# Reading a nanobody interface on an archaeal MoaD/ThiS protein

An isoleucine on a beta strand sits amid the site studied here, with greasy side chains and acidic loop residues nearby. The target is an archaeal MoaD/ThiS family protein, and the binder is a nanobody (VHH). All structures and binding effects described here are inferred by computation, and none has been observed experimentally.

Target sequence: MLITAHIDRENRTKPLALDRGANVSGLLRALGINPVTVIVARNGEVVMEDDELHDGDSLSIMSVVSGG

Starting nanobody: QVQLVESGGGPVEAGGSLRLSCAASGRTDSIDLMAWFRQAPGKEREFLSVLVLRFNVTSIADSVKGRFTMSRDPAKITVYLQMNGLKPEDTAVYYCAAKSGVKRALLRRADFYDDWGQGTQVTVSS

The two are predicted to dock like this:
């Protein structure tokens, strides 16, 4: 399963290969990102840690740490 | 302090539509989240939707996805809940809530929000 992650703090887009059935938690773990520091969205809609990813998904990972 | 005022509720026939508004005033520059909840008689408050203002992204409860849409006025701190295909089970008091700070795990929890409006009644007749 191939997905694309855009990390807003670093203005960086990273392709990732994940196992089938991987969820948002698995994505964040693969990127080394602490889940409490970010919001993850797909097509302008927040996705939660248990939400399943699908092949070809494009996700935005937005840091909330600097905003308090 | 933040003041929230909901409007747009009222009676509506099943299958109909309503658009709720929530206007924020007071110390609005620190608001990070605005959310809609509802509460039917004898039930706990139910999460419907939240907008994360800084990123303009939303979360919508599965129970109303496809029927309800949250949006915002780009010029002011006012959010809307467009409700289509209304059913008698949508009858409830609808509340607007606001929070300073974002914790993704808590976005859908009523006890996370500090500021609440008085609510607007929506009554859907069959």
């Amino acid at each position: 399963m191939l997905i694309t992650a855009h990390i807003d703090r670093e203005n960086r887009t990273k392709p990732l290969a994940l196992d089938r059935g991987a969820n948002v938690s698995g994505l964040l773990r693969a990127l080394g990102i602490n889940p409490v520091t970010v919001i993850v969205a797909r097509n302008g809609e927040v996705v939660m840690e248990d939400d399943e990813l699908h092949d070809g998904d494009s996700l935005s990972i937005m840091s909330v740490v600097s905003g308090g | 302090q933040v003041q929230l005022v909901e409007s747009g509720g009222g009676p509506v026939e099943a299958g109909g539509s309503l658009r709720l508004s929530c206007a924020a005033s007071g110390r609005t520059d620190s608001i990070d989240l605005m959310a809609w909840f509802r509460q039917a008689p004898g039930k706990e408050r139910e999460f419907l939707s939240v907008l994360v203002l800084r990123f303009n992204v939303t979360s919508i409860a599965d129970s109303v996805k496809g029927r309800f849409t949250m949006s915002r006025d780009p010029a002011k701190i006012t959010v809307y809940l467009q409700m289509n295909g209304l059913k008698p089970e949508d009858t409830a008091v609808y509340y607007c809530a606001a929070k300073s700070g974002v914790k993704r795990a808590l976005l859908r929890r009523a006890d996370f929000y500090d500021d609440w409006g008085q609510g607007t009644q929506v009554t859907v007749s069959s």

Numbering runs sequentially along each chain, without antibody conventions. The nanobody meets the target mainly through its CDR2 and CDR3 loops. Each mutant is built on and compared with the working design, the best one so far.

## 1. V52T

The binder's Val52, in CDR2, only grazes target Val46. In which direction does V52T push predicted binding?

Result: Downward, and the mutant cannot be placed reliably on the target. Threonine is about the size of valine, so its hydroxyl may be the problem in these nonpolar surroundings.

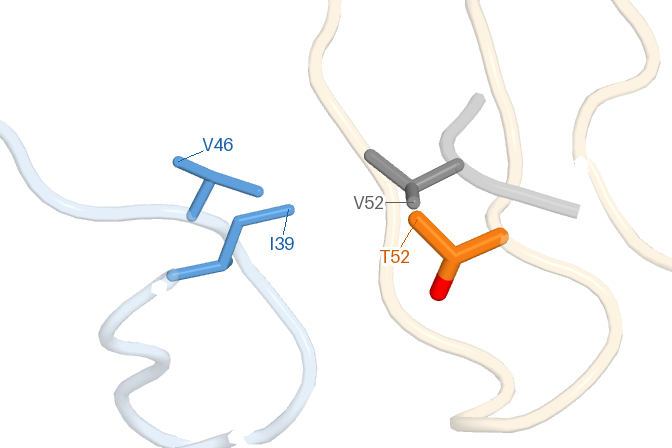
V52T near target Ile39 and Val46, with the old side chain gray, the new one orange and target residues blue. Only one of the repeated predictions is pictured each time, with dashes for its possible hydrogen bonds; the text goes by what most predictions agree on, which may be fewer bonds.

## 2. R104Y

In CDR3, the binder's Arg104 lies against target Pro35, Ile39 and Glu49, forms a salt bridge with Glu49, and hydrogen-bonds to the backbone of Pro35 and Val38. How does R104Y compare with the working design?

Result: It is predicted to bind better, and R104Y is carried forward. Tyrosine contacts target Val24, Ile39, Val40, Val47, Met48 and Glu49, and hydrogen-bonds to the Val47 backbone. Elsewhere, binder Phe55 gains target Ile39 and binder Arg108 gains target Met48, while binder Ser59 and Val102 each lose a contact. Broad hydrophobic packing apparently outweighs the lost salt bridge.

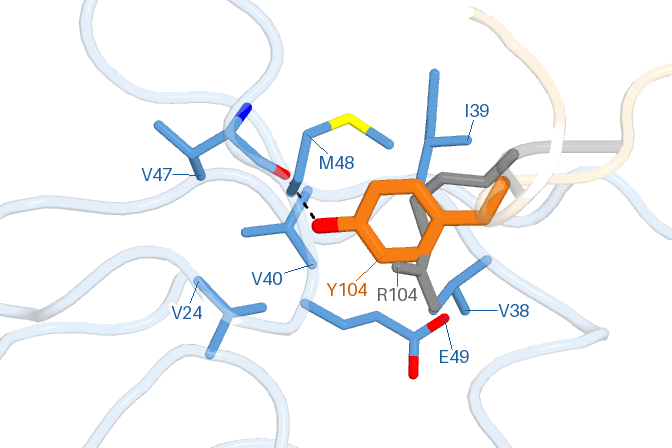
R104Y among target Val24, Ile39, Val40, Val47, Met48 and Glu49.

## 3. F55H

The binder's Phe55, in CDR2, rests on target Ile39 and Met62. True or false: with F55H, the nanobody is no longer predicted to bind as well?

Result: True, by a wide margin, and no dependable binding mode emerges. Histidine keeps a ring but is smaller and more polar, probably a poor match for two greasy partners.

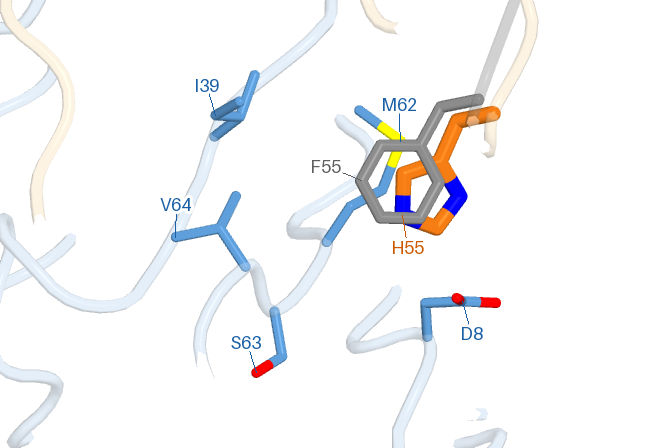
F55H near target Ile39, Met62 and Val64.

## 4. L107P

The binder's Leu107, in CDR3, brushes target Ile39 and Val46. Does L107P favour or disfavour predicted binding?

Result: It strongly disfavours it, leaving the complex uncertain. Such light contacts hardly explain the loss, but proline restricts the backbone and may distort the loop carrying binder Tyr104.

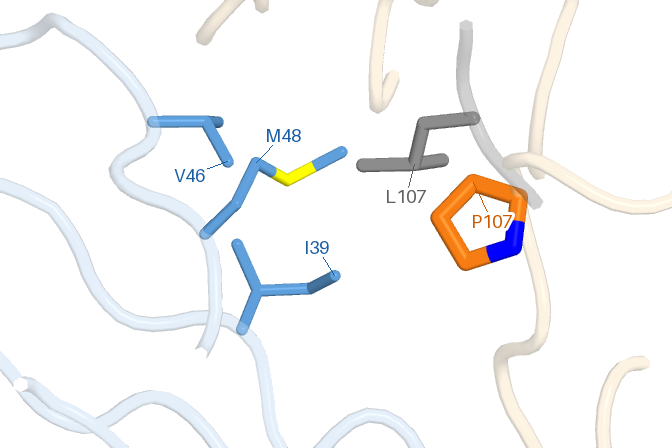
L107P near target Ile39, Val46 and Met48.

## 5. F55T

Binder Phe55 covers target Ile39 and Met62. Does the F55T mutant retain, exceed or fall short of the working design's predicted binding?

Result: It falls far short, with no trustworthy placement. Short, polar threonine presumably cannot cover the same hydrophobic patch.

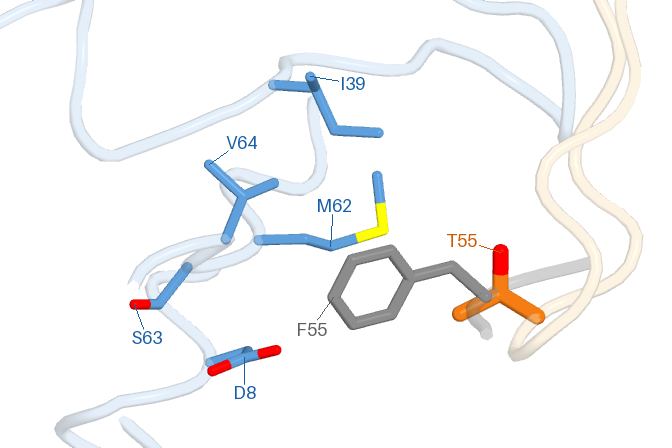
F55T laid onto the earlier design's pose, near target Ile39, Met62 and Val64.

## 6. Y104Q

Binder Tyr104 contacts target Val24, Ile39, Val40 and the Val47 to Glu49 stretch, bonding to the Val47 backbone. Which way does Y104Q move predicted binding?

Result: Downward. Glutamine hydrogen-bonds to the backbone of target Val40 and Val47 but packs only against Ile39, Val46 and Met48. Binder Val52 and Phe55 lose target Ile39, though binder Val102 regains it. An extra hydrogen bond seems not to replace the ring's packing.

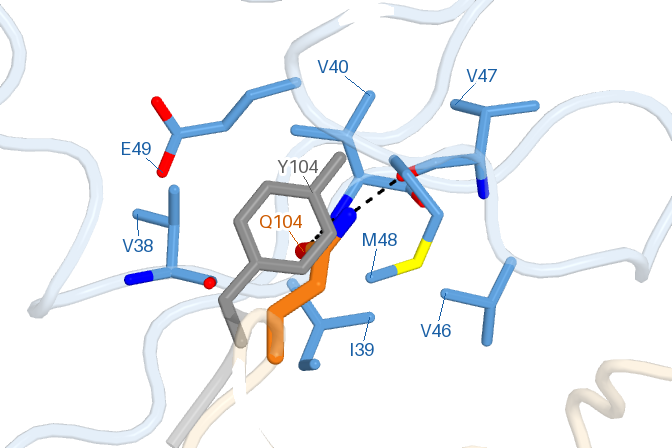
Y104Q among target Ile39, Val40, Val46, Val47 and Met48.

## 7. Y104L

Binder Tyr104 reaches from target Val24 to Glu49 and bonds to the Val47 backbone. How does Y104L measure up to the working design?

Result: It is predicted to bind less well. Leucine keeps only target Ile39 and Met48 and makes no hydrogen bond, while its neighbours trade contacts as they do with Y104Q. Hydrophobicity without tyrosine's reach and hydroxyl appears insufficient.

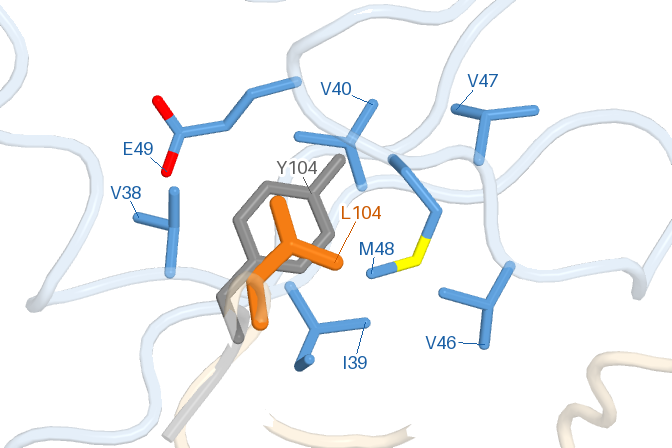
Y104L among target Ile39, Val40, Val47 and Met48.

## 8. R54E, K103R and Y104R

Binder Arg54, in CDR2, skims target Val64. In CDR3, Lys103 has no stable partner, and Tyr104 sits against target Ile39 and its neighbours. True or false: with R54E, K103R and Y104R, predicted binding is no longer as good?

Result: True; it is far poorer, and the model finds no convincing complex. Undoing the tyrosine swap plausibly contributes, but the three effects cannot be separated.

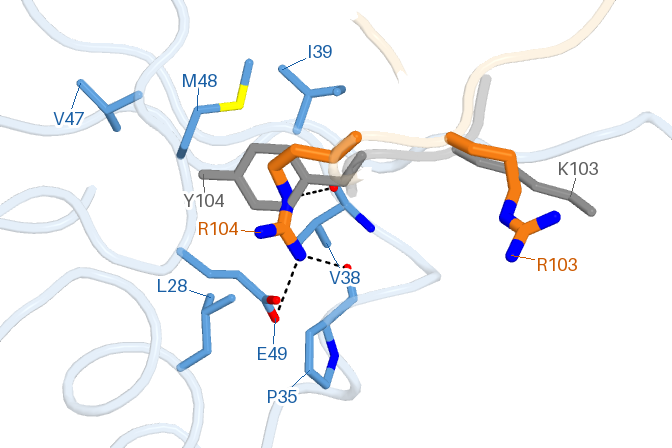
Y104R and K103R near target Pro35, Ile39, Met48 and Glu49.

## 9. R54H, Y104F and R108V

Binder Arg54 grazes target Val64, binder Tyr104 bonds to the target's Val47 backbone, and binder Arg108, in CDR3, leans on target Met48. Do R54H, Y104F and R108V together help or hinder predicted binding?

Result: They hinder it greatly, and the nanobody's position becomes unclear. Phenylalanine lacks the hydroxyl, and valine may be too short to reach target Met48, but no single swap can be blamed.

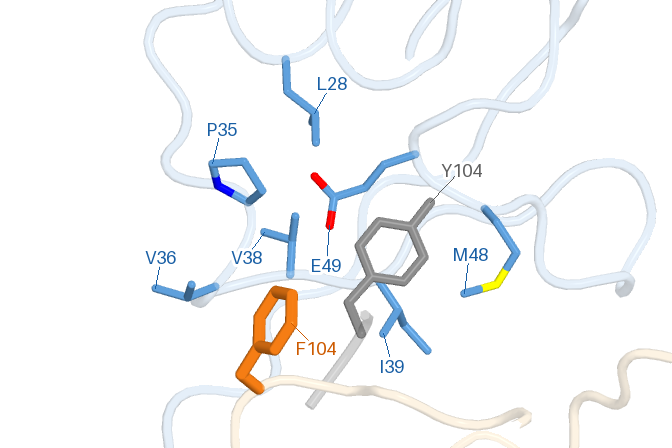
Y104F laid onto the earlier design's pose, near target Pro35, Ile39, Met48 and Glu49.

## 10. S59D

Binder Ser59, in CDR2, makes glancing contact with target Val46. Does the S59D mutant keep, surpass or trail the working design's predicted binding?

Result: It trails far behind, without a reliable binding mode. A carboxylate is probably unwelcome beside the target's nonpolar Val46 and acidic Glu45.

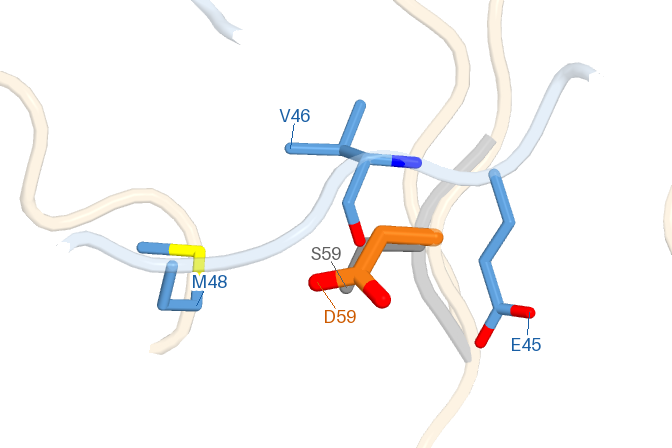
S59D laid onto the earlier design's pose, near target Glu45, Val46 and Met48.

## 11. V57P

Binder Val57, in CDR2, nestles against target Ala41, Gly44, Val46 and Met62. In which direction does V57P push computed binding?

Result: Sharply downward, and no credible complex forms. Next door, binder Thr58 pairs its backbone with target Gly44 and Val46, an arrangement proline may disrupt.

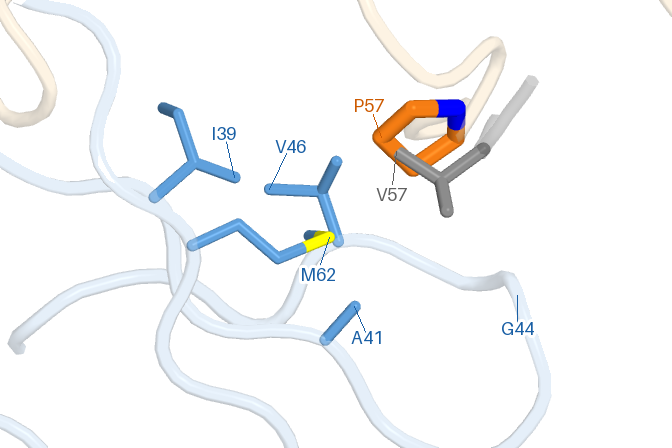
V57P near target Ala41, Gly44, Val46 and Met62.

## 12. F55R

Binder Phe55 lies across target Ile39 and Met62. How does F55R fare against the working design?

Result: It is expected to bind far less well, and its placement is uncertain. Arginine is large enough, but its charge likely suits this oily patch poorly.

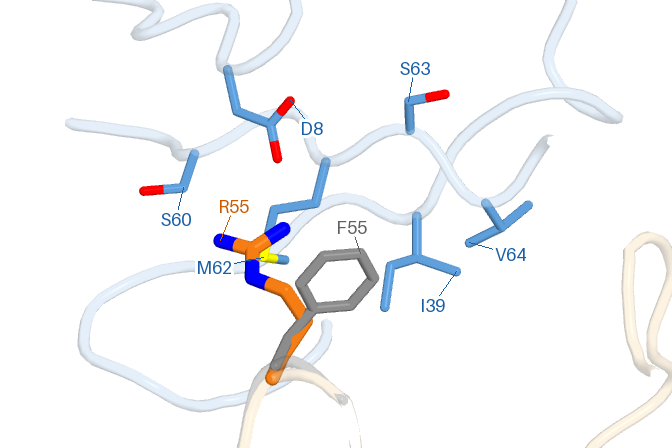
F55R laid onto the earlier design's pose, near target Asp8, Ile39, Met62 and Val64.

## 13. R54E, F55H and Y104L

Binder Arg54 brushes target Val64, binder Phe55 covers target Ile39 and Met62, and binder Tyr104 packs widely around target Val47. True or false: with R54E, F55H and Y104L, modelled binding no longer matches the working design's?

Result: True, it is predicted to be weaker. Glutamate only skims target Ser63 to Val65. Histidine keeps Met62 and bonds to the Ser63 backbone but loses Ile39, while leucine contacts Ile39, Val40, Met48 and Glu49 without a hydrogen bond. The contacts do not explain why this trio loses less than F55H alone.

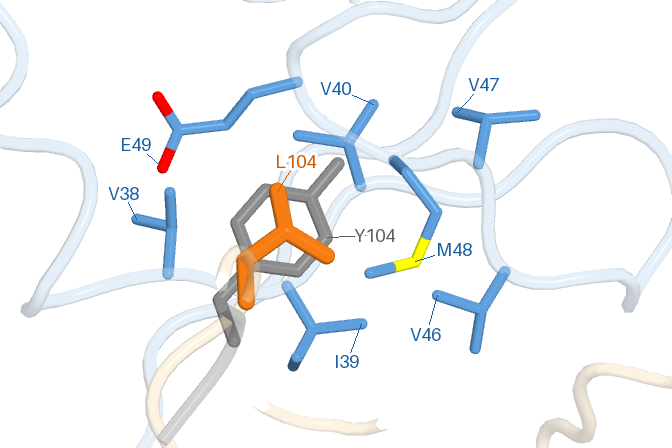
Y104L among target Ile39, Val40, Met48 and Glu49.

## 14. S59T

Binder Ser59 lightly touches target Val46. Does S59T favour or disfavour computed binding?

Result: It disfavours it. Threonine sits against target Val46 and hydrogen-bonds to its backbone, yet binder Tyr104 loses target Val24. A small shift of the nanobody may cost more than the local gain.

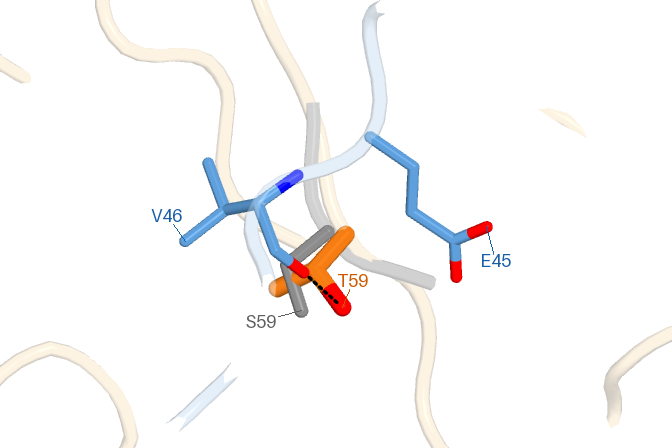
S59T beside target Glu45 and Val46.

## 15. V57M, S59Y and K103N

Binder Val57 contacts target Ala41, Gly44, Val46 and Met62, binder Ser59 grazes target Val46, and binder Lys103 has no lasting partner. With V57M, S59Y and K103N, does predicted binding retain, exceed or fall short of its current level?

Result: It exceeds it, and all three swaps are carried forward. Methionine keeps target Ala41, Gly44 and Met62, the new tyrosine spans Val46 and Met48, and asparagine brushes Val36. Binder Arg54 bonds to the target's Val64 backbone, binder Val102 regains target Ile39, and binder Tyr104 adds target Pro35. In exchange, binder Val52 and Phe55 lose target Ile39, and binder Thr58 loses its bond to target Gly44. Wider hydrophobic coverage may explain the gain, but the credit belongs to the set.

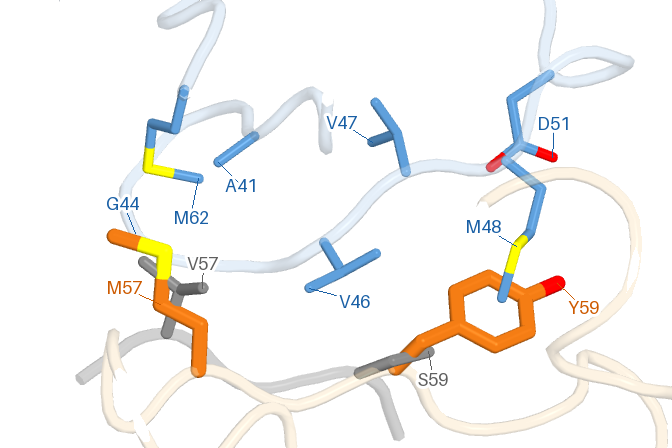
V57M and S59Y near target Ala41, Gly44, Val46, Met48 and Met62.

## 16. A105S

Binder Ala105, in CDR3, just reaches target Glu49. Which way does A105S move predicted binding?

Result: Upward, and A105S joins the working design. Serine hydrogen-bonds to target Glu49, and binder Phe55 recovers target Ile39. The hydroxyl probably gives the carboxylate a partner while adding little bulk.

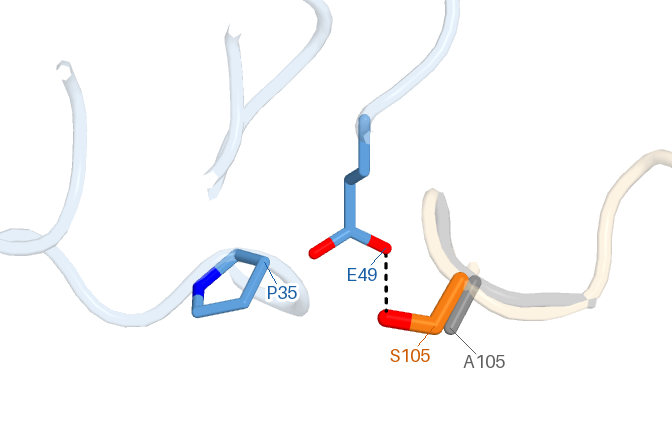
A105S near target Pro35 and Glu49.

## 17. L107Y

Binder Leu107 now rests on target Met48. How does L107Y compare with the working design?

Result: It is predicted to do far worse, with no well-defined complex. The larger, rigid ring may not fit where leucine does.

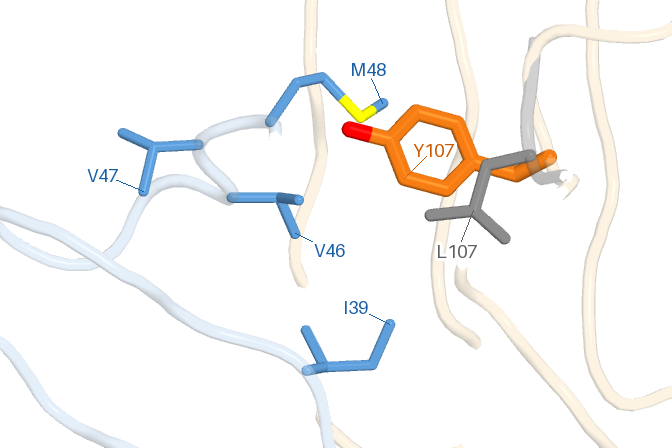
L107Y laid onto the earlier design's pose, near target Ile39, Val46 and Met48.

## 18. F55L, N103Y and L107N

Binder Phe55 contacts target Ile39, Met62 and Val64, binder Asn103 meets target Val36, and binder Leu107 meets target Met48. True or false: with F55L, N103Y and L107N, the nanobody is no longer expected to bind as well?

Result: True, and the drop is large. The new leucine loses target Val64, tyrosine contacts Val64 and Val65 instead of Val36, and asparagine only grazes Met48. Despite some gains elsewhere, binder Tyr104 loses target Val24 and Leu28, and binder Val102 loses target Ile39. Together, the swaps may unseat CDR3.

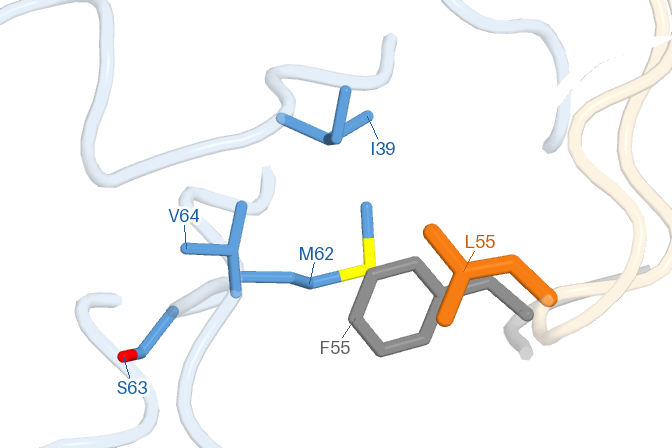
F55L near target Ile39, Met62 and Val64.

## 19. Y104R

Binder Tyr104 now contacts target Val24, Leu28, Pro35, Val38 to Val40 and Val47 to Glu49, still bonding to the Val47 backbone. Does Y104R favour or disfavour predicted binding?

Result: It strongly disfavours it, and the nanobody cannot be placed with confidence. Arginine forms a salt bridge here in the starting design, but it probably cannot fill this largely hydrophobic pocket as tyrosine does.

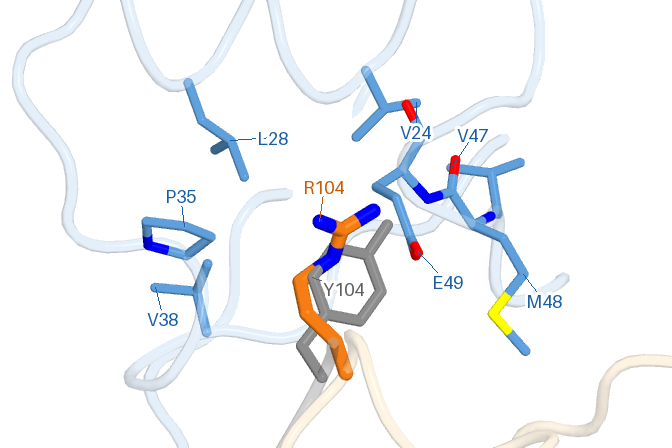
Y104R near target Val24, Leu28, Pro35, Val47 and Glu49.

## What this target wants

The best design is mutant 16, carrying V57M, S59Y, K103N, R104Y and A105S. It is predicted to bind far better than the starting nanobody, and its interface is modelled with confidence.

Final nanobody: QVQLVESGGGPVEAGGSLRLSCAASGRTDSIDLMAWFRQAPGKEREFLSVLVLRFNMTYIADSVKGRFTMSRDPAKITVYLQMNGLKPEDTAVYYCAAKSGVNYSLLRRADFYDDWGQGTQVTVSS

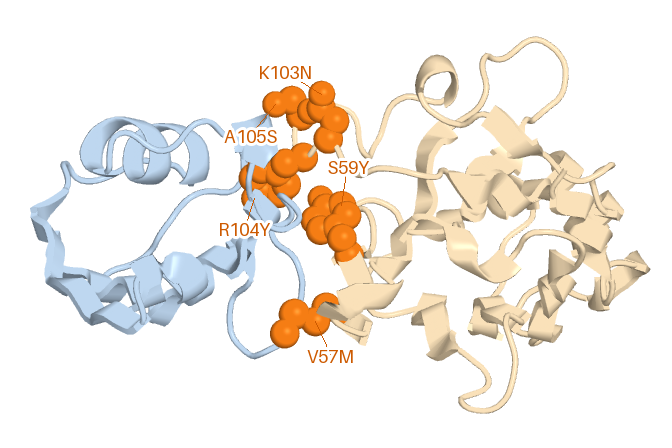
The final complex, with the target pale blue, the binder pale orange and the changed side chains as orange spheres.

The predictions favour broad hydrophobic coverage around target Ile39, secured by a few hydrogen bonds. In CDR3, binder position 104 does best with tyrosine, which fills the pocket and bonds to the target's Val47 backbone. Serine at 105 suits target Glu49, and leucine at 107 suits target Met48. In the final model, binder Arg108 also contacts Met48 and forms a salt bridge with target Asp50.

In CDR2, the predictions favour valine at 52 and phenylalanine at 55, over target Ile39 and Met62, with binder Thr58 pairing its backbone with target Val46. Binder Met57, Tyr59 and Asn103 are supported only as a group. The framework's Asp62 lies near target Asp51, a possible repulsion that remains untested.

The computed outcomes argue against polar or charged residues at binder position 55, aspartate or threonine at 59, proline at 57 or 107, tyrosine at 107, and any tested replacement for Tyr104. They also caution against accepting a new hydrogen bond at the price of hydrophobic packing.